# Shaping a nanobody against the strands of an OB fold

A tryptophan is the only aromatic residue in this binding site. It sits on a β-strand, in a surface that also offers isoleucines, accessible backbone and several acidic side chains. The target is an Ssb-like (single-stranded DNA binding) OB fold domain-containing protein from unclassified Candidatus Bathyarchaeota, and the binder is a nanobody of 118 residues. All structures and binding effects described here are computed, and none has been measured.

Target sequence: MQKDNKILYIDDLKPGMNRVNLEAKIIEASKLKEIIARGKERRILELIIEDKTGSIKLVLWDEKSSLSFKVGDTIKIFNGFVSSYRGEWRINVGKYGDAIINSQ

Starting nanobody: QVKLEESGGGLVQAGGSLRLSCAASGRTFRINAMGWFRQTPGKERELVAAIRRIGGSTHYADSVKGRFTISRDNAKSTVYLQMNSLKPEDTAVYYCAARLVIGDYNYWGPGTQVTVSS

Predicted complex (target, then binder):
């Protein structure tokens, strides 16, 4: 059965979803962090992104954390996955996903 | 961070009405949704009503549909719960709650007691 290429909004997201594609505006950014995850050093960049339905945390892992952006930019996410951490839901972009900036 | 304070609780007879208020302060522009939960001793908190910042859509528990109305005053960063046709089973501590991103509610007020006598 063929999946539709439906535009997802943040309010549609639930933990466990994969192959998430969406577009949103960056409204906040953290500094780049180095963490230990599953015994390995990883780099992450945490953003808060917003669309017309709501806001969610976006986590860009490792090489995806080198994204060049400004707060206010539109970001397009390809093949992200949604997880929950301490009750906060987040979209993750790792090895198999991508994030692209459309500056306005 | 966000701070929430409820008001408007009290004792009311069955069939009566109360209006709860929840004032938010702090980074209120970041709030994704606000809502009201209630809890009786020994039970988990249950969502009663919620309203989203963007679009203003509302949600209600089945047990309160048609009797309770959630509304928002954007200028005052305040959310209200109008409770009509109150029943003794509506007796609970009512908590205002907020979330800054989609997910679980993680900011809570101290709660306000509502008691409905027969």
């Amino acid at each position: 059965m063929q999946k539709d290429n439906k535009i997802l909004y943040i309010d549609d997201l639930k933990p466990g979803m994969n192959r998430v594609n969406l577009e949103a505006k960056i409204i906040e950014a953290s500094k780049l962090k180095e963490i230990i995850a599953r015994g390995k050093e990883r780099r992450i960049l945490e953003l808060i992104i917003e669309d017309k339905t709501g806001s969610i945390k976006l986590v860009l892992w490792d090489e995806k954390s080198s994204l060049s952006f400004k707060v206010g930019d539109t970001i397009k996410i390809f093949n992200g996955f949604v997880s929950s951490y301490r009750g906060e839901w987040r979209i993750n972009v790792g090895k198999y996903g991508d994030a692209i900036i459309n500056s306005q | 961070q966000v701070k929430l304070e409820e008001s408007g609780g009290g004792l009311v007879q069955a069939g009566g009405s109360l209006r709860l208020s929840c004032a938010a302060s702090g980074r209120t522009f970041r709030i994704n949704a606000m809502g009201w939960f209630r809890q009786t001793p020994g039970k988990e908190r249950e969502l009663v009503a919620a309203i989203r910042r963007i679009g203003g859509s509302t949600h209600y528990a089945d047990s309160v549909k048609g009797r309770f109305t959630i509304s928002r005053d954007n200028a005052k960063s305040t959310v209200y719960l109008q409770m009509n046709s109150l029943k003794p089973e509506d007796t609970a501590v009512y908590y205002c709650a907020a979330r800054l991103v989609i997910g679980d509610y993680n900011y809570w007020g101290p709660g306000t007691q509502v008691t409905v006598s027969s």

Residues are numbered sequentially along each chain, without an antibody numbering scheme.

All three binding loops meet the target in the starting model. In CDR1, Arg27 and Arg30 form salt bridges with target Glu28. In CDR2, Arg52 pairs with target Asp11 and Arg53 with target Glu50, while Ile54 rests against the turn that follows Glu50. CDR3 lays Val101 and Ile102 on a hydrophobic patch formed largely by target Ile48, Ile56 and the tryptophan, Trp89, and its backbone hydrogen-bonds to target Ser55 and Gly87.

Each trial mutates the current lead, meaning the best design so far, and is judged against it.

## CDR3 and the flanking arginines

The binder bearing Arg27→Tyr + Gly103→Asp is predicted to stick to the target far worse than the starting design. Arg27 had paired with target Glu28, and Gly103 had just grazed target Gly87 and Trp89. The variant cannot be placed reliably, so its contacts are unknown. The lost charge, the new side chain beside the tryptophan, or both could be responsible. Neither mutation is kept.

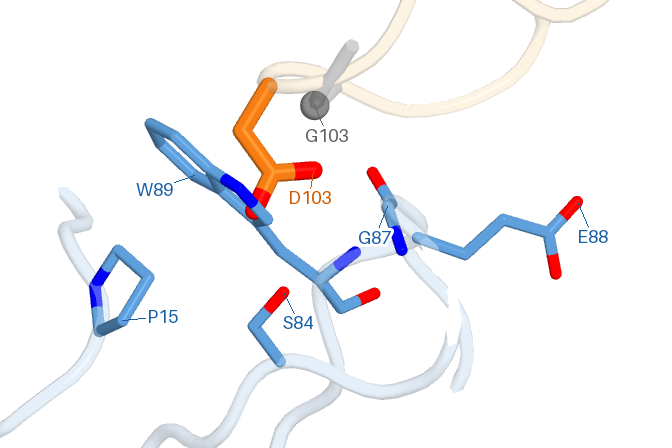
Gly103→Asp, overlaid on the earlier pose near target Gly87, Glu88 and Trp89, with the old side chain gray, the new one orange and target residues blue. In every panel, a dashed line is a polar contact in that particular model; the text counts only contacts that most of the models share.

Ile102→Ala is predicted to favor complex formation. The isoleucine touched target Ile10, Asp11, Ile56 and Trp89. Alanine gives up the first two, keeps its backbone hydrogen bond to target Ser55 and adds one to the backbone of Trp89. Binder Asn32 also begins to hydrogen-bond to Ser55. The smaller side chain may let the loop settle closer, trading some packing for better backbone pairing. This variant becomes the current lead.

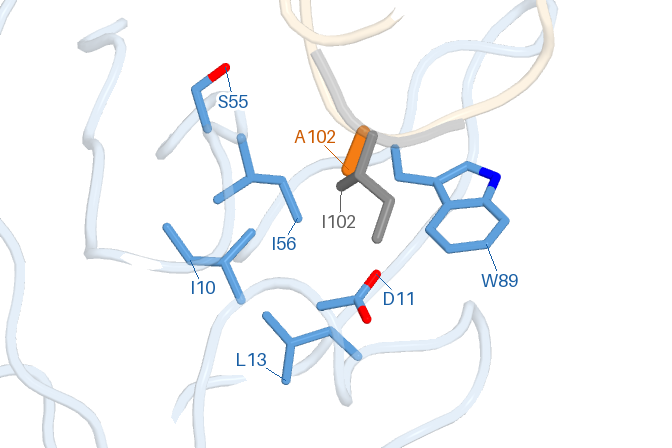
Ile102→Ala among target Ile10, Asp11, Ser55, Ile56 and Trp89.

With Arg53→Lys + Val101→Thr, the binder is expected to hold the target less firmly. Lysine keeps the charge but loses the salt bridge to target Glu50. Threonine still lies on target Ile48 and Ile56, exchanging Glu88 for Ser55, and binder Asn32 loses its hydrogen bonds. Lysine's shorter reach or threonine's hydroxyl on a hydrophobic surface could each be costly, and the trial cannot separate them. Both are dropped.

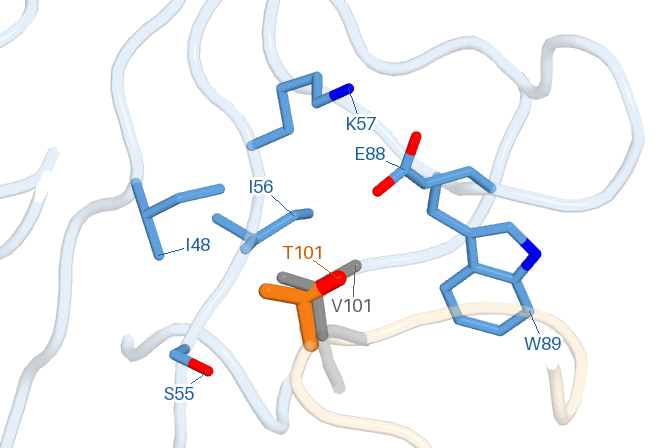
Val101→Thr beside target Ile48, Ser55, Ile56 and Glu88.

The computed outcome of Asp104→Glu is no real change in binding. Either residue leans on target Gly87 and joins it through a backbone-to-backbone hydrogen bond. Such a bond does not directly involve the side chain, which probably explains why an extra methylene matters so little. The current lead keeps Asp104.

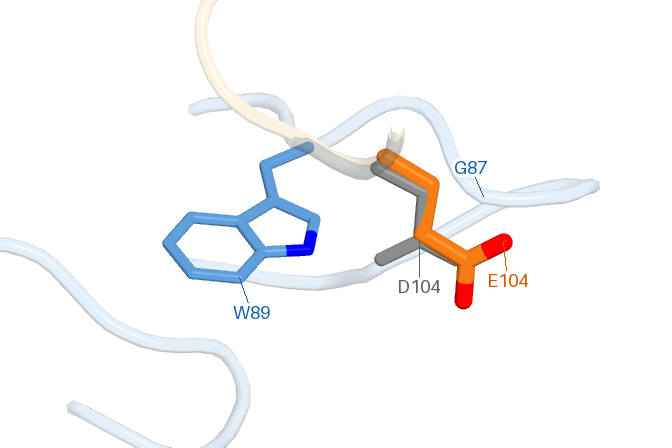
Asp104→Glu near target Gly87 and Trp89.

## The turn leading into target Ser55

The binder bearing Asn32→Thr is predicted to stick less well than the current lead. In CDR1, asparagine hydrogen-bonded to both the backbone and the side chain of target Ser55. Threonine is shorter and branches next to the main chain, so it may not reach those partners, though the variant's placement is too uncertain to confirm this. The mutation is set aside.

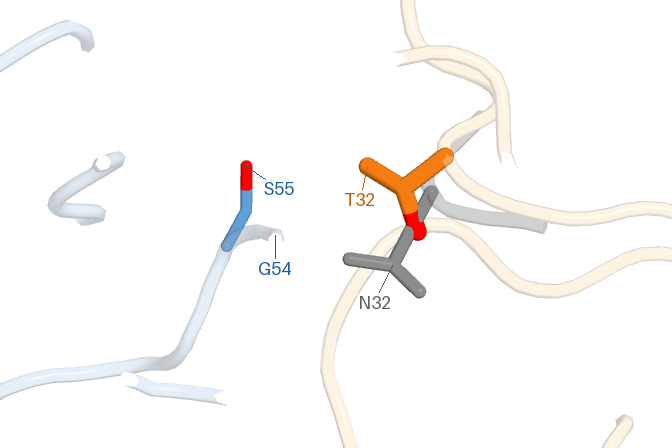
Asn32→Thr next to target Gly54 and Ser55.

Ile54→Gly is expected to disfavor complex formation. This CDR2 isoleucine lay against target Glu50, Lys52 and Gly54, whereas glycine makes no lasting contact. Even charged residues have hydrocarbon stems on which a nonpolar side chain can rest. Removing that packing, and perhaps loosening the loop, plausibly accounts for the loss. Ile54 stays.

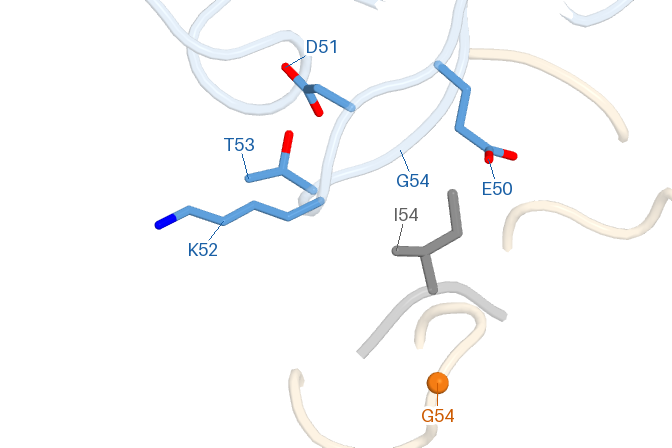
Ile54→Gly against the target segment from Glu50 to Gly54.

## The patch around target Trp89

With Gly103→Tyr, the binder is predicted to hold the target much less firmly. Glycine only brushed target Gly87 and Trp89, and the tyrosine variant has no dependable binding geometry. A residue with little contact can still matter: glycine may allow a close approach or a backbone bend that a large side chain cannot. Gly103 is retained.

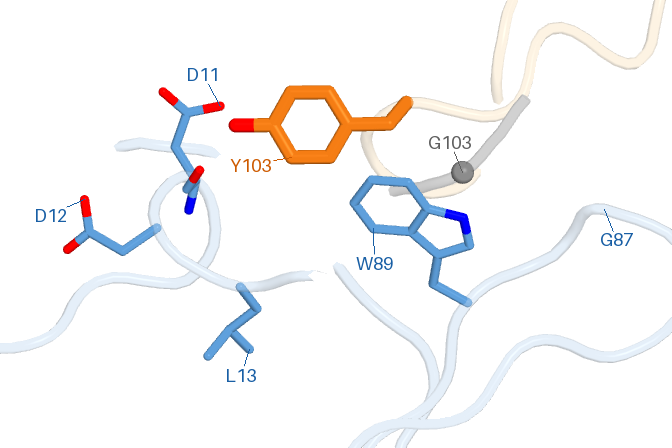
Gly103→Tyr, overlaid on the earlier pose near target Asp11, Asp12, Leu13, Gly87 and Trp89.

The modelled outcome of Val101→Tyr is a large loss of binding. Valine fitted against target Ile48, Ile56 and Glu88, but with tyrosine no trustworthy arrangement emerges. A long, rigid ring with a polar tip probably suits this space poorly. The current lead is unchanged.

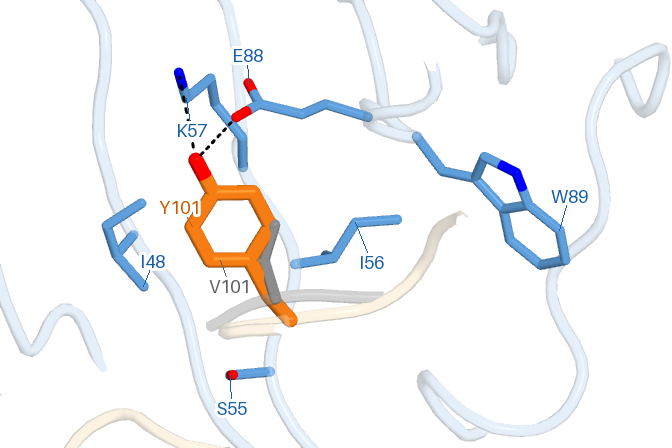
Val101→Tyr beside target Ile48, Ile56, Lys57 and Glu88.

The binder bearing Val101→Ile is expected to stick worse than the current lead. Isoleucine keeps valine's partners and adds target Ser55. Elsewhere, however, binder Asn32 loses its hydrogen bonds to Ser55, and binder Ile54 comes away from target Glu50. One extra carbon seems enough to shift how the other loops sit, so a contact gained locally can cost more at a distance. Val101 stays.

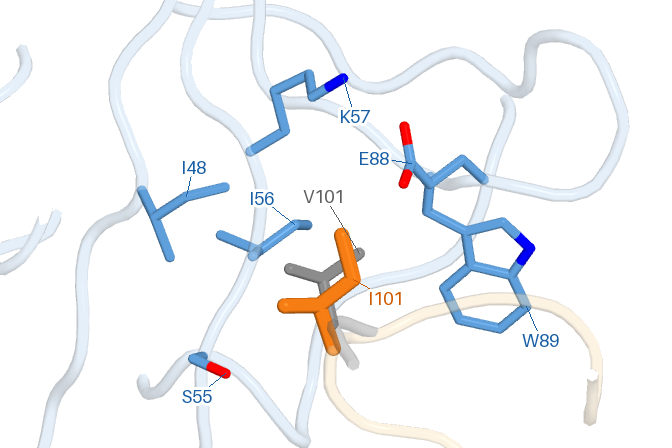
Val101→Ile among target Ile48, Ser55, Ile56 and Glu88.

## Polar contacts at target Ser55 and Asp11

Asn32→Asp is predicted to favor complex formation. Aspartate has nearly the shape of asparagine and keeps the hydrogen bond to the backbone of target Ser55, although the bond to the serine side chain goes. A charged carboxylate may accept the remaining bond more strongly, but the contacts alone do not explain the gain. Asp32 joins Ala102 in the current lead.

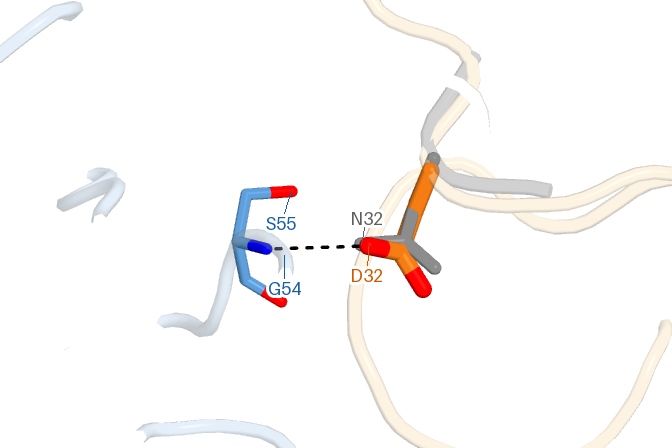
Asn32→Asp next to target Gly54 and Ser55.

With Arg52→Tyr, the modelled binder holds the target far less firmly. Arginine formed a salt bridge from CDR2 to Asp11, on a target helix, and tyrosine finds no stable partner. A neutral ring cannot offset the aspartate's negative charge, which suggests that this position needs a cation. The mutation is discarded.

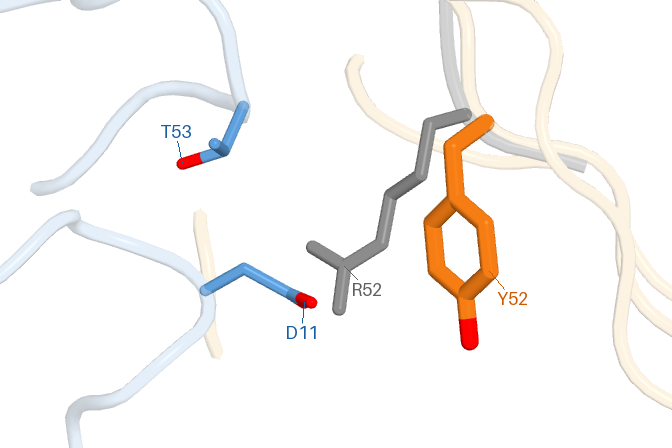
Arg52→Tyr near target Asp11 and Thr53.

The predicted outcome of Met34→Val + Arg52→Lys is a gain in binding. The binder's new lysine preserves the salt bridge to target Asp11 and adds a hydrogen bond to the backbone of target Thr53. Binder residue 34 has no persistent target contact before or after, though it could affect how CDR1 is supported. The new bond is a plausible cause, but neither mutation is tested alone. Both enter the current lead.

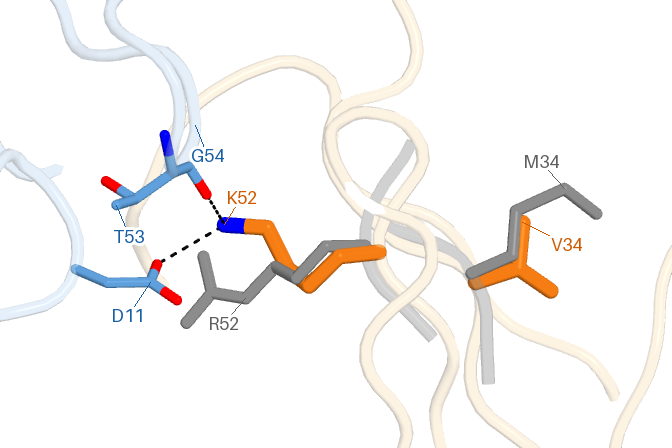
Met34→Val + Arg52→Lys, with target Asp11, Thr53 and Gly54.

## Along CDR3

The binder bearing Asn106→Asp is computed to stick far worse than the current lead. Neither residue makes a sustained contact with the target, so the contacts offer no explanation. The added charge might alter the loop's shape or be repelled by the acidic site. Notice that the same substitution helped at binder position 32, so its effect depends on the surroundings. Asn106 stays.

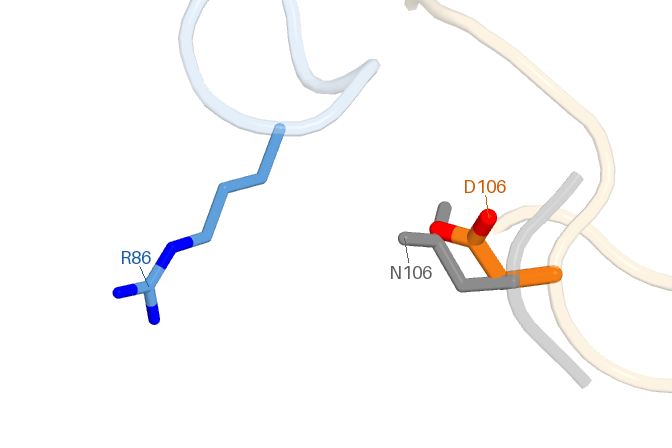
Asn106→Asp, with target Arg86.

Ala102→Gly + Asp104→Glu is predicted to strongly disfavor complex formation. Ala102 paired with the backbones of target Ser55 and Trp89 and touched Ile56, while Asp104 bonded to target Gly87. The variant cannot be positioned with confidence. Because Asp104→Glu alone was neutral in an earlier lead, suspicion falls on the glycine, which removes a packing methyl group and makes the backbone more flexible. Neither mutation is carried forward.

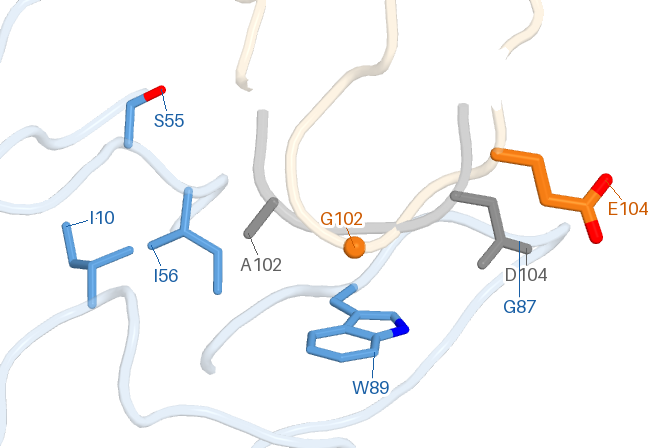
Ala102→Gly + Asp104→Glu among target Ser55, Ile56, Gly87 and Trp89.

With Val101→Phe, the binder is expected to hold the target less firmly. The ring keeps contact with target Ile48, Ile56 and Glu88 and extends to Ser55 and Lys57, while binder Ala102 gains contact with target Trp89. Touching more residues need not mean fitting better. Together with isoleucine and tyrosine, this suggests a space sized for valine, which is retained.

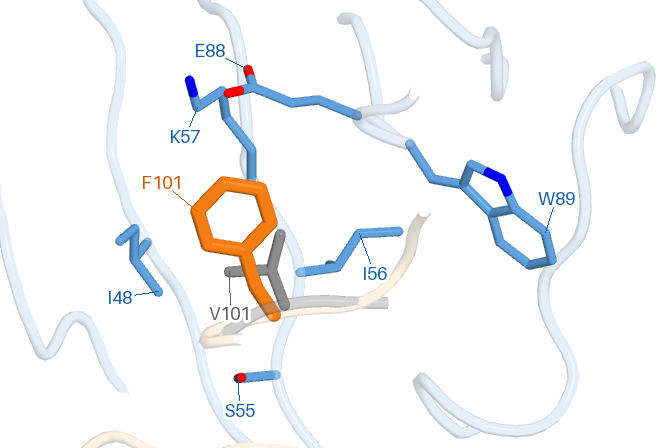
Val101→Phe beside target Ile48, Ser55, Ile56, Lys57 and Glu88.

## The CDR1 side of the interface

The computed outcome of Asp32→Ser is a loss of binding. Serine does not maintain aspartate's hydrogen bond to the backbone of target Ser55, and the backbone of binder Leu100 loses its own bond to that residue. Binder Ala102 picks up contact with target Trp89, apparently without making up the difference. Serine is polar but probably too short, and Asp32 stays.

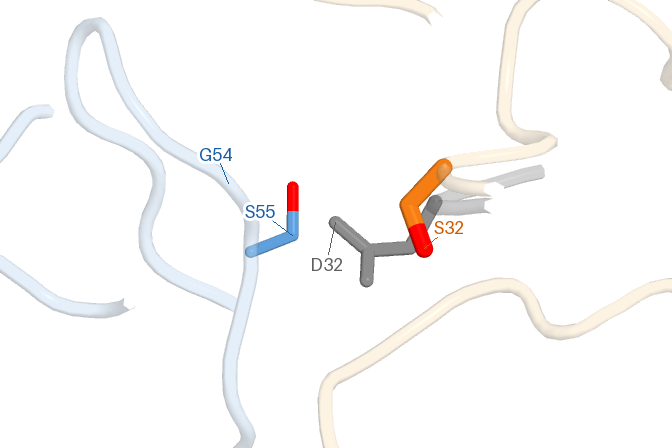
Asp32→Ser next to target Gly54 and Ser55.

The binder bearing Asp32→Ile is predicted to stick much worse than the current lead. Isoleucine touches target Gly54, but its side chain cannot hydrogen-bond to Ser55. Although binder Ala102 gains contact with target Trp89, binder Lys52 loses its bond to target Thr53, and binder Ile54 leaves target Glu50 and Gly54. A branched hydrocarbon here appears both to remove a polar anchor and to displace CDR2. It is not kept.

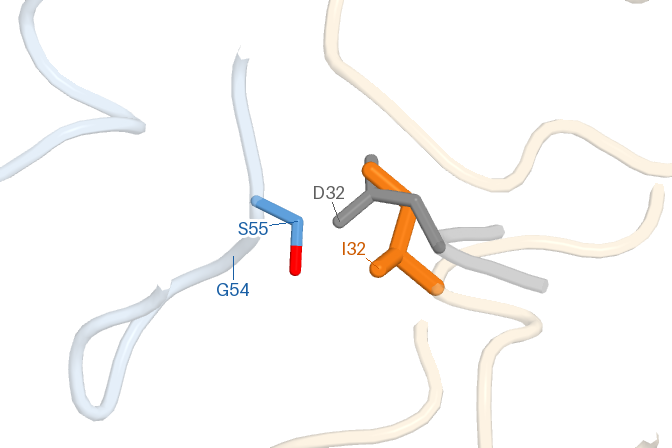
Asp32→Ile next to target Gly54 and Ser55.

Arg27→Trp is expected to disfavor complex formation. Arg27 formed a salt bridge with target Glu28 at the start, but only skims it in the current lead, and tryptophan makes no consistent contact. So faint a contact explains little, although a positive charge can attract an acidic surface from a distance. Arg27 remains.

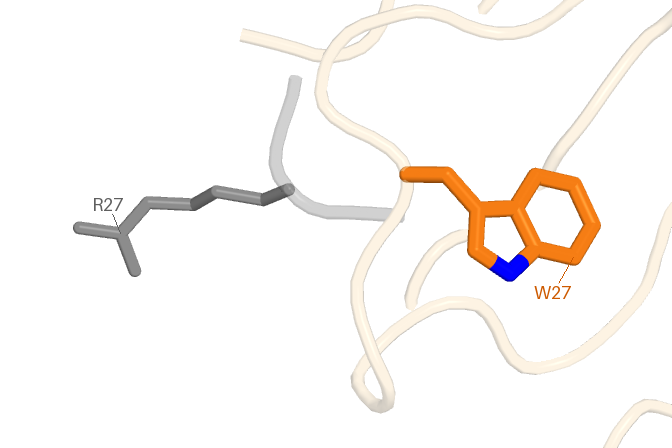
Arg27→Trp, with the old binder overlaid on the new pose and no target residue close enough to draw.

## The middle of CDR3

With Val101→Tyr + Gly103→Leu, the binder is predicted to hold the target far less firmly. Valine sat on target Ile48, Ile56 and Glu88, and glycine lay lightly against target Gly87 and Trp89. No reliable model of the new complex is obtained. Val101→Tyr already caused a large predicted loss alone, so the leucine's share cannot be judged. Both mutations are dropped.

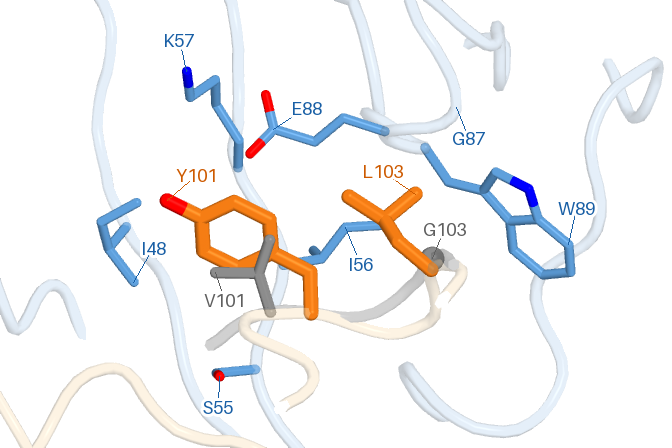
Val101→Tyr + Gly103→Leu among target Ile48, Ile56, Gly87, Glu88 and Trp89.

## The whole interface

The best design overall carries Asn32→Asp + Met34→Val + Arg52→Lys + Ile102→Ala. It is predicted to bind far better than the starting nanobody, with moderate confidence in the modelled interface.

Final sequence: QVKLEESGGGLVQAGGSLRLSCAASGRTFRIDAVGWFRQTPGKERELVAAIKRIGGSTHYADSVKGRFTISRDNAKSTVYLQMNSLKPEDTAVYYCAARLVAGDYNYWGPGTQVTVSS

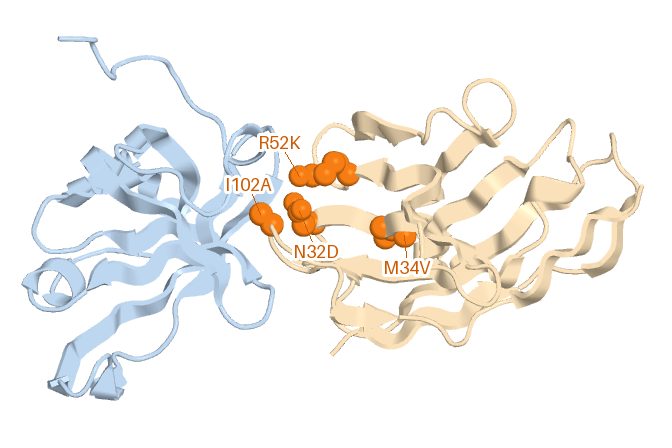
The final complex, with the target pale blue, the binder pale orange and the side chains that differ from the start as orange spheres.

The predictions favor a binder whose CDR3 backbone lies close to the target, with positions 100, 102 and 104 hydrogen-bonding along target Ser55, Trp89 and Gly87. The central side chains are best kept compact: valine at 101 against target Ile48 and Ile56, alanine at 102 and glycine at 103. Position 104 appears to accept aspartate or glutamate.

Around this core, the predictions favor aspartate at binder position 32, reaching the backbone of target Ser55, and a hydrophobic side chain at 54 to cover the neighboring turn. Positive residues meet the target's acids: Arg30 pairs with target Glu28, Arg53 with target Glu50, and a cation at 52 with target Asp11. In the best design that cation is lysine, accompanied by valine at 34.

The changes to avoid, by the same predictions, are added bulk at binder positions 101 and 103, short or β-branched side chains at 32, and aromatic rings in place of the charges at 27 and 52. Glycine at 54, and probably at 102, is also disfavored, as is aspartate at 106.